Student: An arginine stands out on the largely helical site of this target, a CBS domain protein from Dehalococcoides.

Target: MENIIVSELCEKISEKRMVRDDMGIEHAIKAFAFHSHTHVLFVVNKEGVLTGIVKLKQLLEWVKVKLNIVSEKHMVTRSDAFEVLRLSQSCTIKEITSGVVSVKQTDTIAHAINLMADKEMVEMPVIDEAGKLAGELRISDLLSKLLGDIASAESDNTCSLS

Starting 68-residue minibinder: GKRWTEAQIDRHVRSFIRFLKGKGIELSDSEERKISRDLRKLARRAKNAGDRRKVYAIQAIVLEALLQ

Structure prediction before any mutation:
């Protein structure tokens, strides 16, 4: 498991998960609204280079500003004032994109698991040497591989992992 | 028309900054630039009276947050 590289488990990128940074934010809304199992969008530029991600939570922060329902439960802080103003005039996906989080095709699965856990991500963008989005790694694929390896090892009637 | 002119936007933004300072709110040069830049962009996108009311609503939120 730990010596397996990302390219061995990497899947073809889902078109529904990929968005362009220069597109309007309504494209992100459509992606999350019409694909109920989508947790994150991978943002690319015109050259296909990964420029960041949009999690549903980040989109919802923009929505709260547009619907004027910011912080009904919490006191609005000084730093929130600047973010609210910034989001109020944000129109493109680039303006709601967070920083780049990715793994390379040649990275180990151990590295990918650590990063997915640290970033709380269940889908991870996979990039090539040029930084272009080459695919995605899903936590379900990693767990299915682990389950298969356990089942093979337990063919001799040993107990589960403990 | 319905849209603010650039001159109206400039006066509106400067007036808001003066208003904040008049309330005793301290703004660094960087913070003042951020407010001015983003408020200008927001005001430029206002096409009608309804949009202008949204601009005022955002300004109220900003004021409330900065008075804390």
């Amino acid at each position: 498991m730990e010596n397996i590289i990302v390219s061995e488990l990497c899947e073809k990128i889902s078109e529904k998960r990929m968005v362009r940074d220069d597109m309007g934010i309504e494209h992100a809304i459509k992606a999350f609204a019409f694909h109920s199992h989508t947790h994150v969008l991978f943002v690319v530029n015109k050259e296909g280079v990964l420029t960041g991600i949009v999690k549903l939570k980040q989109l919802l922060e923009w929505v709260k500003v547009k619907l004027n329902i910011v912080s009904e439960k919490h006191m609005v802080t000084r730093s929130d004032a600047f973010e609210v103003l910034r989001l109020s005039q944000s129109c493109t996906i680039k303006e709601i994109t967070s920083g780049v989080v990715s793994v390379k095709q040649t990275d180990t699965i151990a590295h990918a698991i650590n990063l997915m856990a640290d970033k709380e991500m269940v889908e991870m963008p996979v990039i090539d040497e040029a930084g272009k989005l080459a695919g995605e790694l899903r936590i379900s694929d990693l767990l299915s591989k682990l389950l298969g390896d356990i089942a093979s090892a337990e063919s001799d009637n040993t107990c589960s992992l403990s | 028309g319905k849209r603010w002119t650039e001159a109206q936007i400039d006066r509106h933004v400067r007036s808001f900054i003066r208003f904040l300072k008049g309330k005793g709110i301290e703004l660094s040069d960087s913070e003042e630039r951020k407010i001015s830049r983003d408020l200008r962009k927001l005001a430029r996108r206002a096409k009608n009276a309804g949009d202008r009311r949204k601009v005022y609503a955002i300004q109220a939120i900003v004021l409330e947050a900065l008075l804390q």

Tutor: That is target R78, which forms a salt bridge with binder E31. Binder helices 2 and 3 also cover target A81, F82 and L85. All structures and outcomes here are predictions, so experiments might disagree.

Student: Binder E26 makes a backbone hydrogen bond to target R78. By your estimate, does E26V strengthen, weaken or preserve binding?

Tutor: Preserves it, by this estimate. Valine keeps that bond, which apparently doesn't need glutamate. The starting design remains the running best.

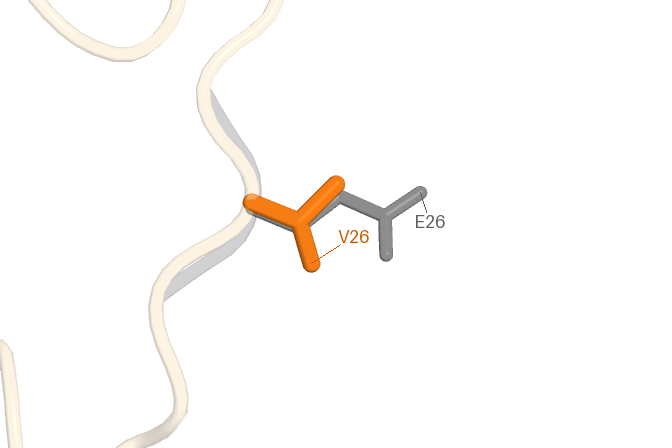
E26V, with no target residue near enough to draw; close-ups show old side chains gray, new ones orange and target residues blue. Only one of the repeated predictions is pictured each time, with dashes for its possible hydrogen bonds; the text goes by what most predictions agree on, which may be fewer bonds.

Student: Evaluate A57R, A60S and E64R together. Only A57 reaches the target, grazing its N68.

Tutor: A better binder, as predicted, and the new running best. R57 hydrogen-bonds to target N68, R64 pairs with target E72, and S60 makes no lasting contact. The arginines plausibly help by reaching polar partners, but neither is isolated.

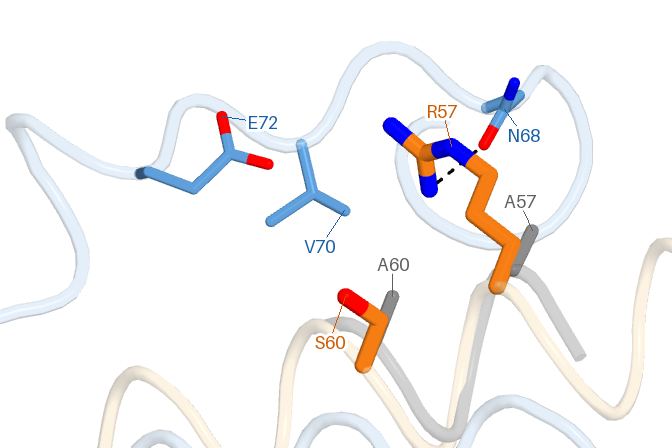
A57R and A60S near target N68, V70 and E72.

Student: Do E26V and L66Y leave binding intact? E26 bonds to target R78, and L66 rests against target R78 and A81.

Tutor: No, predicted binding is badly impaired. V26 only grazes target R78, and Y66 loses target A81. Since E26V alone is tolerated, I suspect the tyrosine.

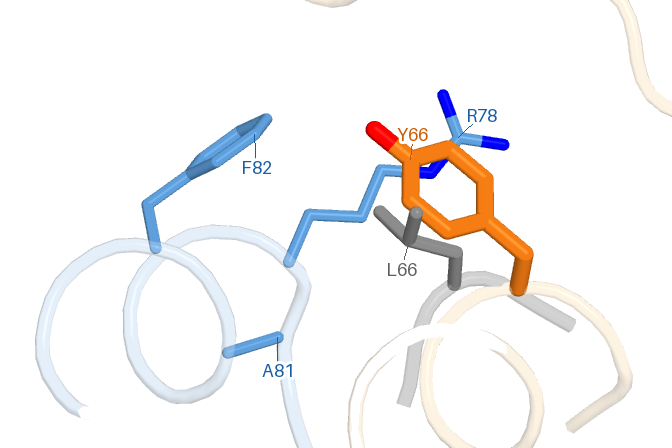
L66Y beside target R78, A81 and F82.

Student: Do K34I, D38Y and L66Y improve recognition? K34 touches target F82; D38, target L85, R86 and Q89; L66, target R78 and A81.

Tutor: No, predicted recognition worsens greatly. No reliable binding arrangement emerges, so contacts cannot explain why.

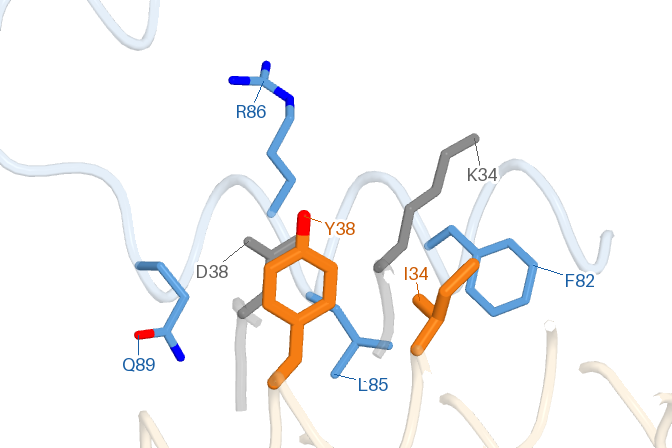
D38Y and K34I with target F82, L85, R86 and Q89.

Student: Your estimate for E26D, D38R and V62F? E26 bonds to target R78, D38 hydrogen-bonds to target Q89, and V62 brushes target A81 and L85.

Tutor: They weaken binding greatly, by this estimate, leaving the binder's placement uncertain. R38 might repel target R86, or F62 might be too bulky.

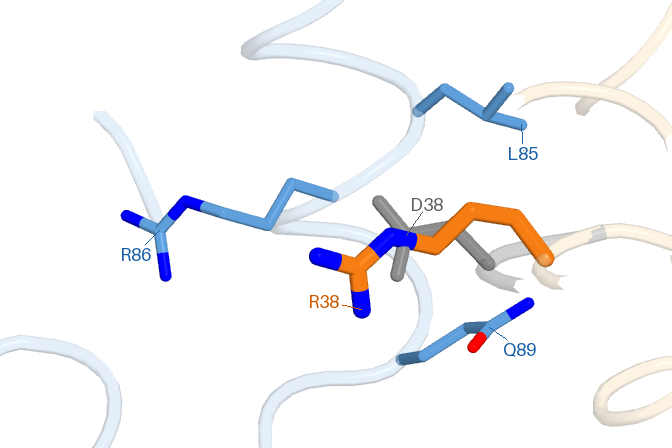
D38R near target L85, R86 and Q89.

Student: Binder A65 sits against target A81. Is A65G better, worse or equivalent?

Tutor: Better, in the prediction, and now the running best. G65 forms a backbone-to-backbone hydrogen bond with target R78. Binder I61 gains target S71 and V84, and binder V62 gains target L85. Glycine usually destabilizes helices, but removing the methyl probably lets this one settle closer.

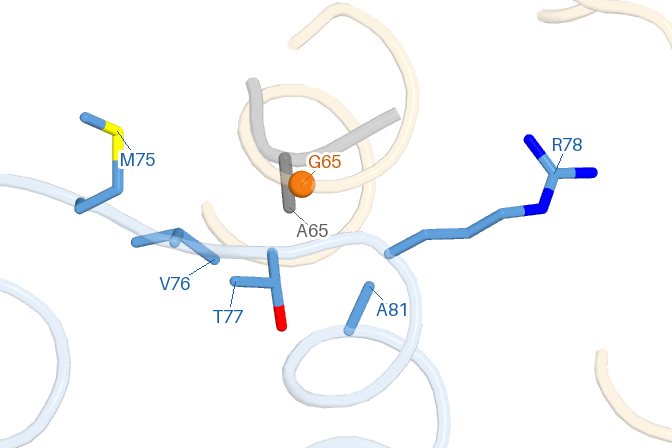
A65G beside target V76, R78 and A81.

Student: Binder L66 now touches target R78, A81 and F82. Does L66Y alone leave binding intact?

Tutor: No, it severely impairs modelled binding. Tyrosine keeps target R78 and F82 but loses A81, and binder E26 loses its backbone bond. The rigid ring probably fits poorly where branched leucine nestles.

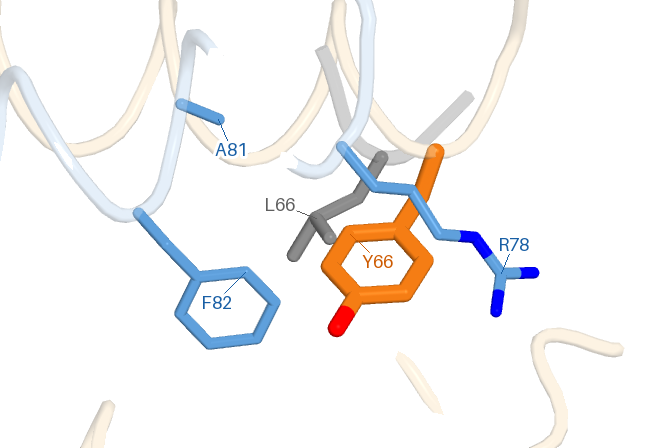
L66Y against target R78, A81 and F82.

Student: Do R64S and L66Y improve recognition? R64 bonds to the target backbone at S71 and K73, and L66 has those same three partners.

Tutor: No, computed recognition is far worse. Short S64 loses both bonds, and Y66 again misses target A81. Tyrosine alone is already costly, so serine's share is unclear.

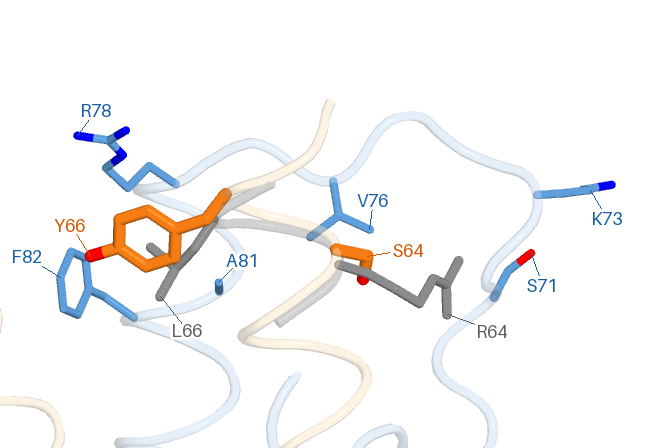
L66Y and R64S with target S71, K73, R78, A81 and F82.

Student: How do you estimate D38Y, L66W and Q68Y? D38 bonds to target Q89, L66 covers target R78, A81 and F82, and Q68 bonds to target V76's backbone.

Tutor: Much weaker, by this estimate. Y38 stays in contact without its hydrogen bond, W66 keeps leucine's partners, and Y68 disengages. Binder I61 loses target S71, so the added bulk may shift helix 3.

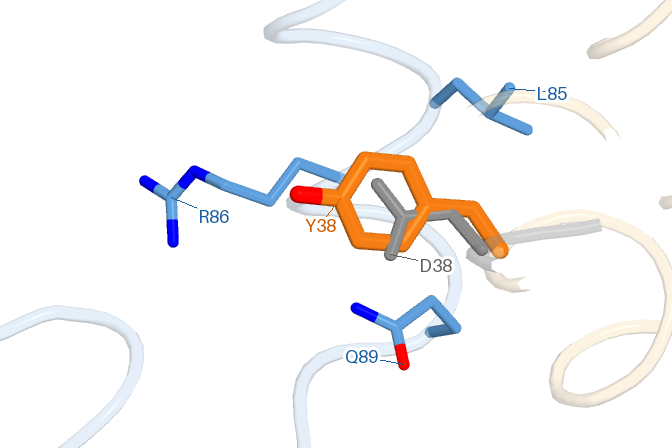
D38Y beside target L85, R86 and Q89.

Student: Evaluate G65E. The glycine bonds to target R78's backbone.

Tutor: A far worse binder, as modelled. Glutamate touches target V76 and bonds to target A81's backbone, but the R78 bond goes, as do binder I61's contact with target S71 and V62's with target L85. The side chain probably props the helix away.

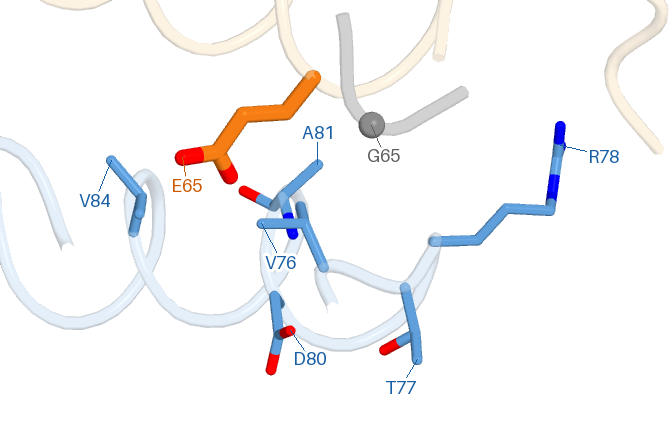
G65E among target V76, R78, D80 and A81.

Student: Do L39Y and G65Y leave binding intact? L39 touches target L85, and G65 has that backbone bond.

Tutor: No, predicted binding is impaired. Y39 keeps target L85, while Y65 spreads across target V70, S71, V76, D80, A81 and V84 but loses the R78 bond. Broad contact apparently doesn't replace close approach, though Y39 may contribute.

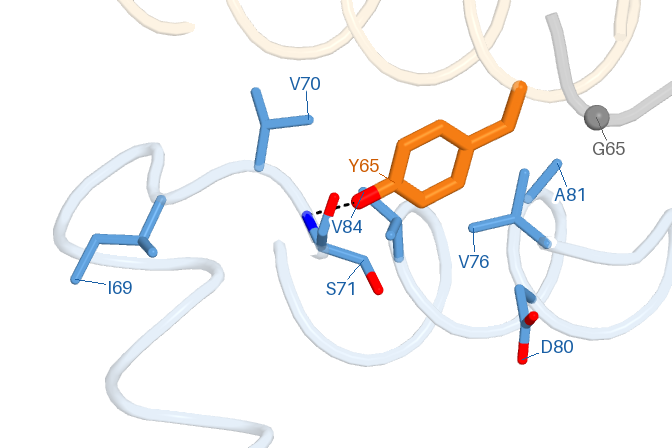
G65Y among target V70, S71, V76, A81 and V84.

Student: Do L27Y, K34Y and R57H improve recognition? L27 grazes target R78, K34 touches target F82, and R57 now just brushes target N68.

Tutor: No, predicted recognition worsens. Each keeps its partner, H57 more closely, but binder G65 loses its backbone bond and R64 its bond to target S71. Helix 3 may shift, for unclear reasons.

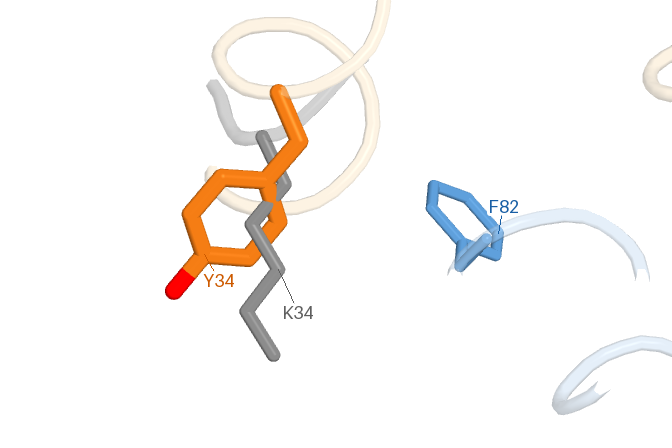
K34Y beside target F82.

Student: Your estimate for L42R with L66Y? L42 lies against target S88, and L66 against target R78, A81 and F82.

Tutor: Greatly weakened, by this estimate, with no dependable placement. L66Y is harmful alone, so arginine's effect stays unknown.

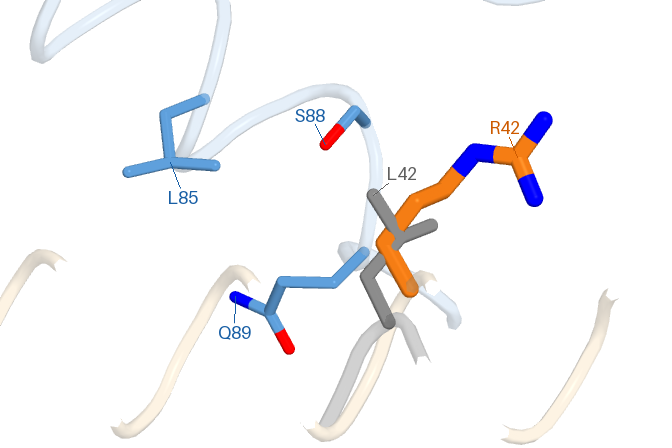
L42R near target L85, S88 and Q89.

Student: Binder K54 has no stable target contact. Is K54W better, worse or equivalent?

Tutor: Equivalent, in the prediction, so it isn't kept. Tryptophan reaches target V65, K66 and S88, while binder Q68 loses its bond to target V76. Gain and loss may cancel.

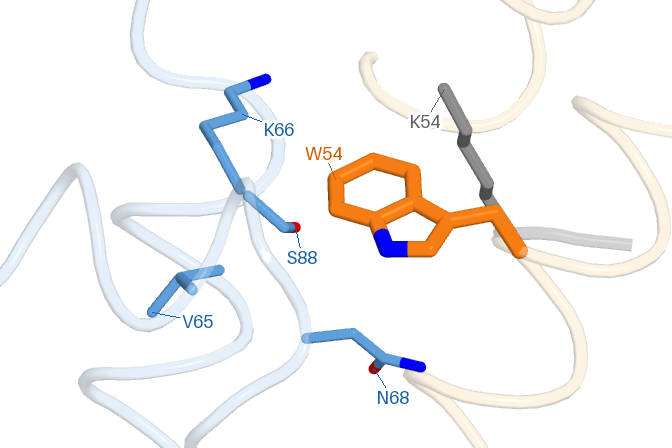
K54W with target V65, K66 and S88.

Student: Do L27Y, E31N and D38Y leave binding intact? L27 grazes target R78, E31 pairs with it, and D38 bonds to target Q89.

Tutor: No, predicted binding suffers badly, and no trustworthy complex emerges. Removing both acids may sacrifice useful polar contacts, but neither is isolated.

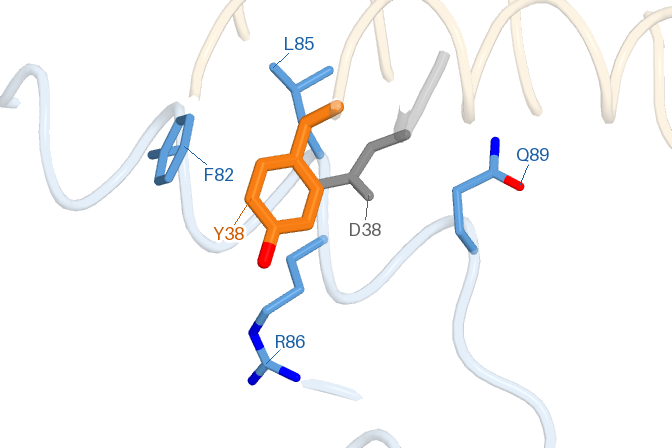
D38Y near target F82, L85, R86 and Q89.

Student: Do R45S and G65D improve recognition? R45 touches target C91 near the similarly charged target K66, and G65 bonds to target R78.

Tutor: No, modelled recognition worsens sharply. S45 disengages, and D65 meets target V76 and A81 but loses the backbone bond. As with glutamate, the acid probably obstructs close approach.

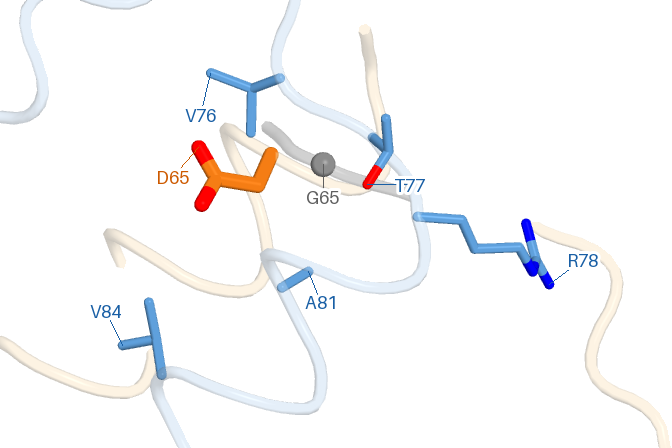
G65D beside target V76, R78 and A81.

Student: What is your estimate for I35H, L66Q and Q68E? I35 touches target F82 and L85; L66, target R78, A81 and F82; Q68, target V76 and T77.

Tutor: They weaken binding greatly, by this estimate, with no credible arrangement. Polar replacements at 35 and 66 plausibly suit that hydrophobic patch poorly.

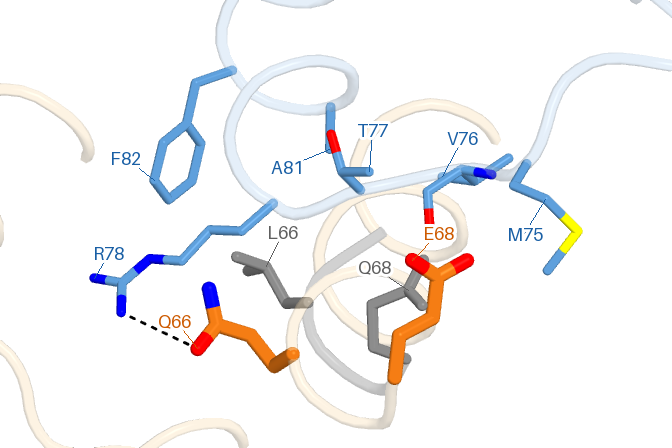
L66Q and Q68E near target V76, R78, A81 and F82.

Student: Evaluate E26V with R45L. E26 bonds to target R78, and R45 touches target C91 near target K66.

Tutor: A better binder, as predicted, and the new running best. V26 keeps the backbone bond, while L45 rests on target Q89 and C91 without the charge repulsion. E26V is neutral in the starting design, which points to leucine without proving it.

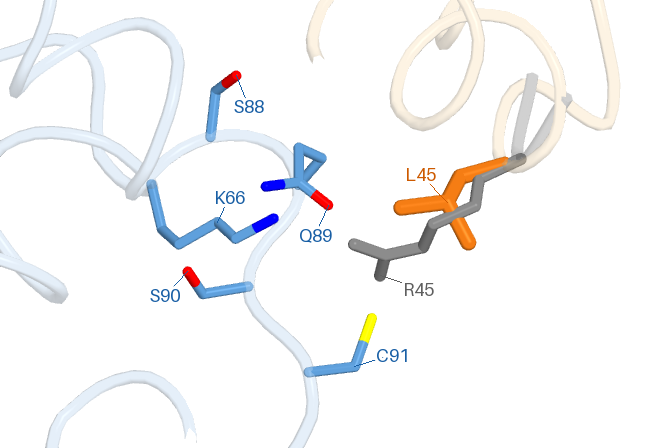
R45L with target K66, Q89 and C91.

Student: Do E31L and K41Y leave binding intact? E31 pairs with target R78 and touches F82, and K41 touches target Q89.

Tutor: No, predicted binding is severely impaired, with placement uncertain. Leucine cannot form the salt bridge, a likely cause, though Y41 may contribute.

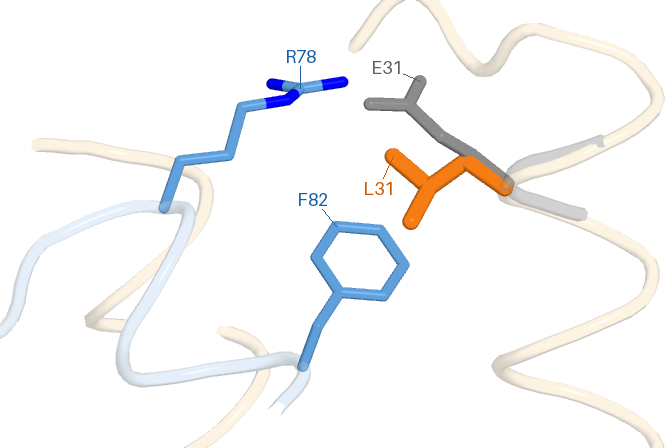
E31L laid onto the earlier design's pose, beside target R78 and F82.

Student: Which design is best overall?

Tutor: The one carrying E26V, R45L, A57R, A60S, E64R and A65G. It is predicted to bind far better than the start, with a confidently modelled interface.

Final sequence: GKRWTEAQIDRHVRSFIRFLKGKGIVLSDSEERKISRDLRKLARLAKNAGDRRKVYRIQSIVLRGLLQ

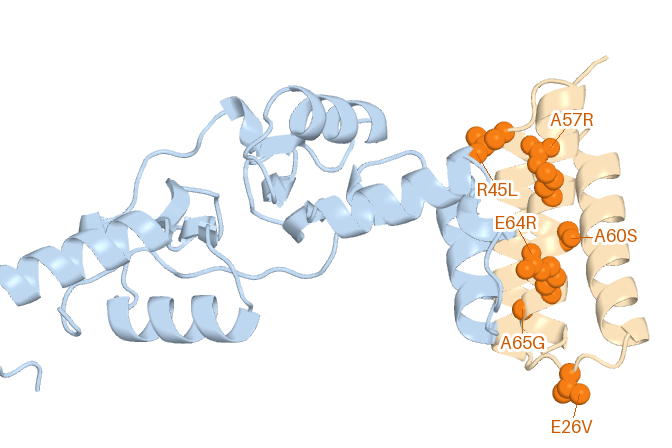
The final complex, target pale blue and binder pale orange, with side chains changed from the start as orange spheres.

Student: What does this target want from a binder?

Tutor: The predictions favor aliphatic side chains at binder I35, I58, I61, V62 and L66 over target A81, F82, V84 and L85, and glycine at binder 65 for close backbone approach to target R78. Those at 65 and 66 have the most direct support.

Around that core, they favor binder E31 pairing with target R78, D38 bonding to target Q89, R64 reaching the target backbone, and leucines at 42 and 45 along target S88, Q89 and C91, although these only change in combination. Binder positions 26 and 54 appear more tolerant. Avoid side chains at binder 65, tyrosine at 66 and, more tentatively, positive charge near target K66 or loss of the acids at 31 and 38.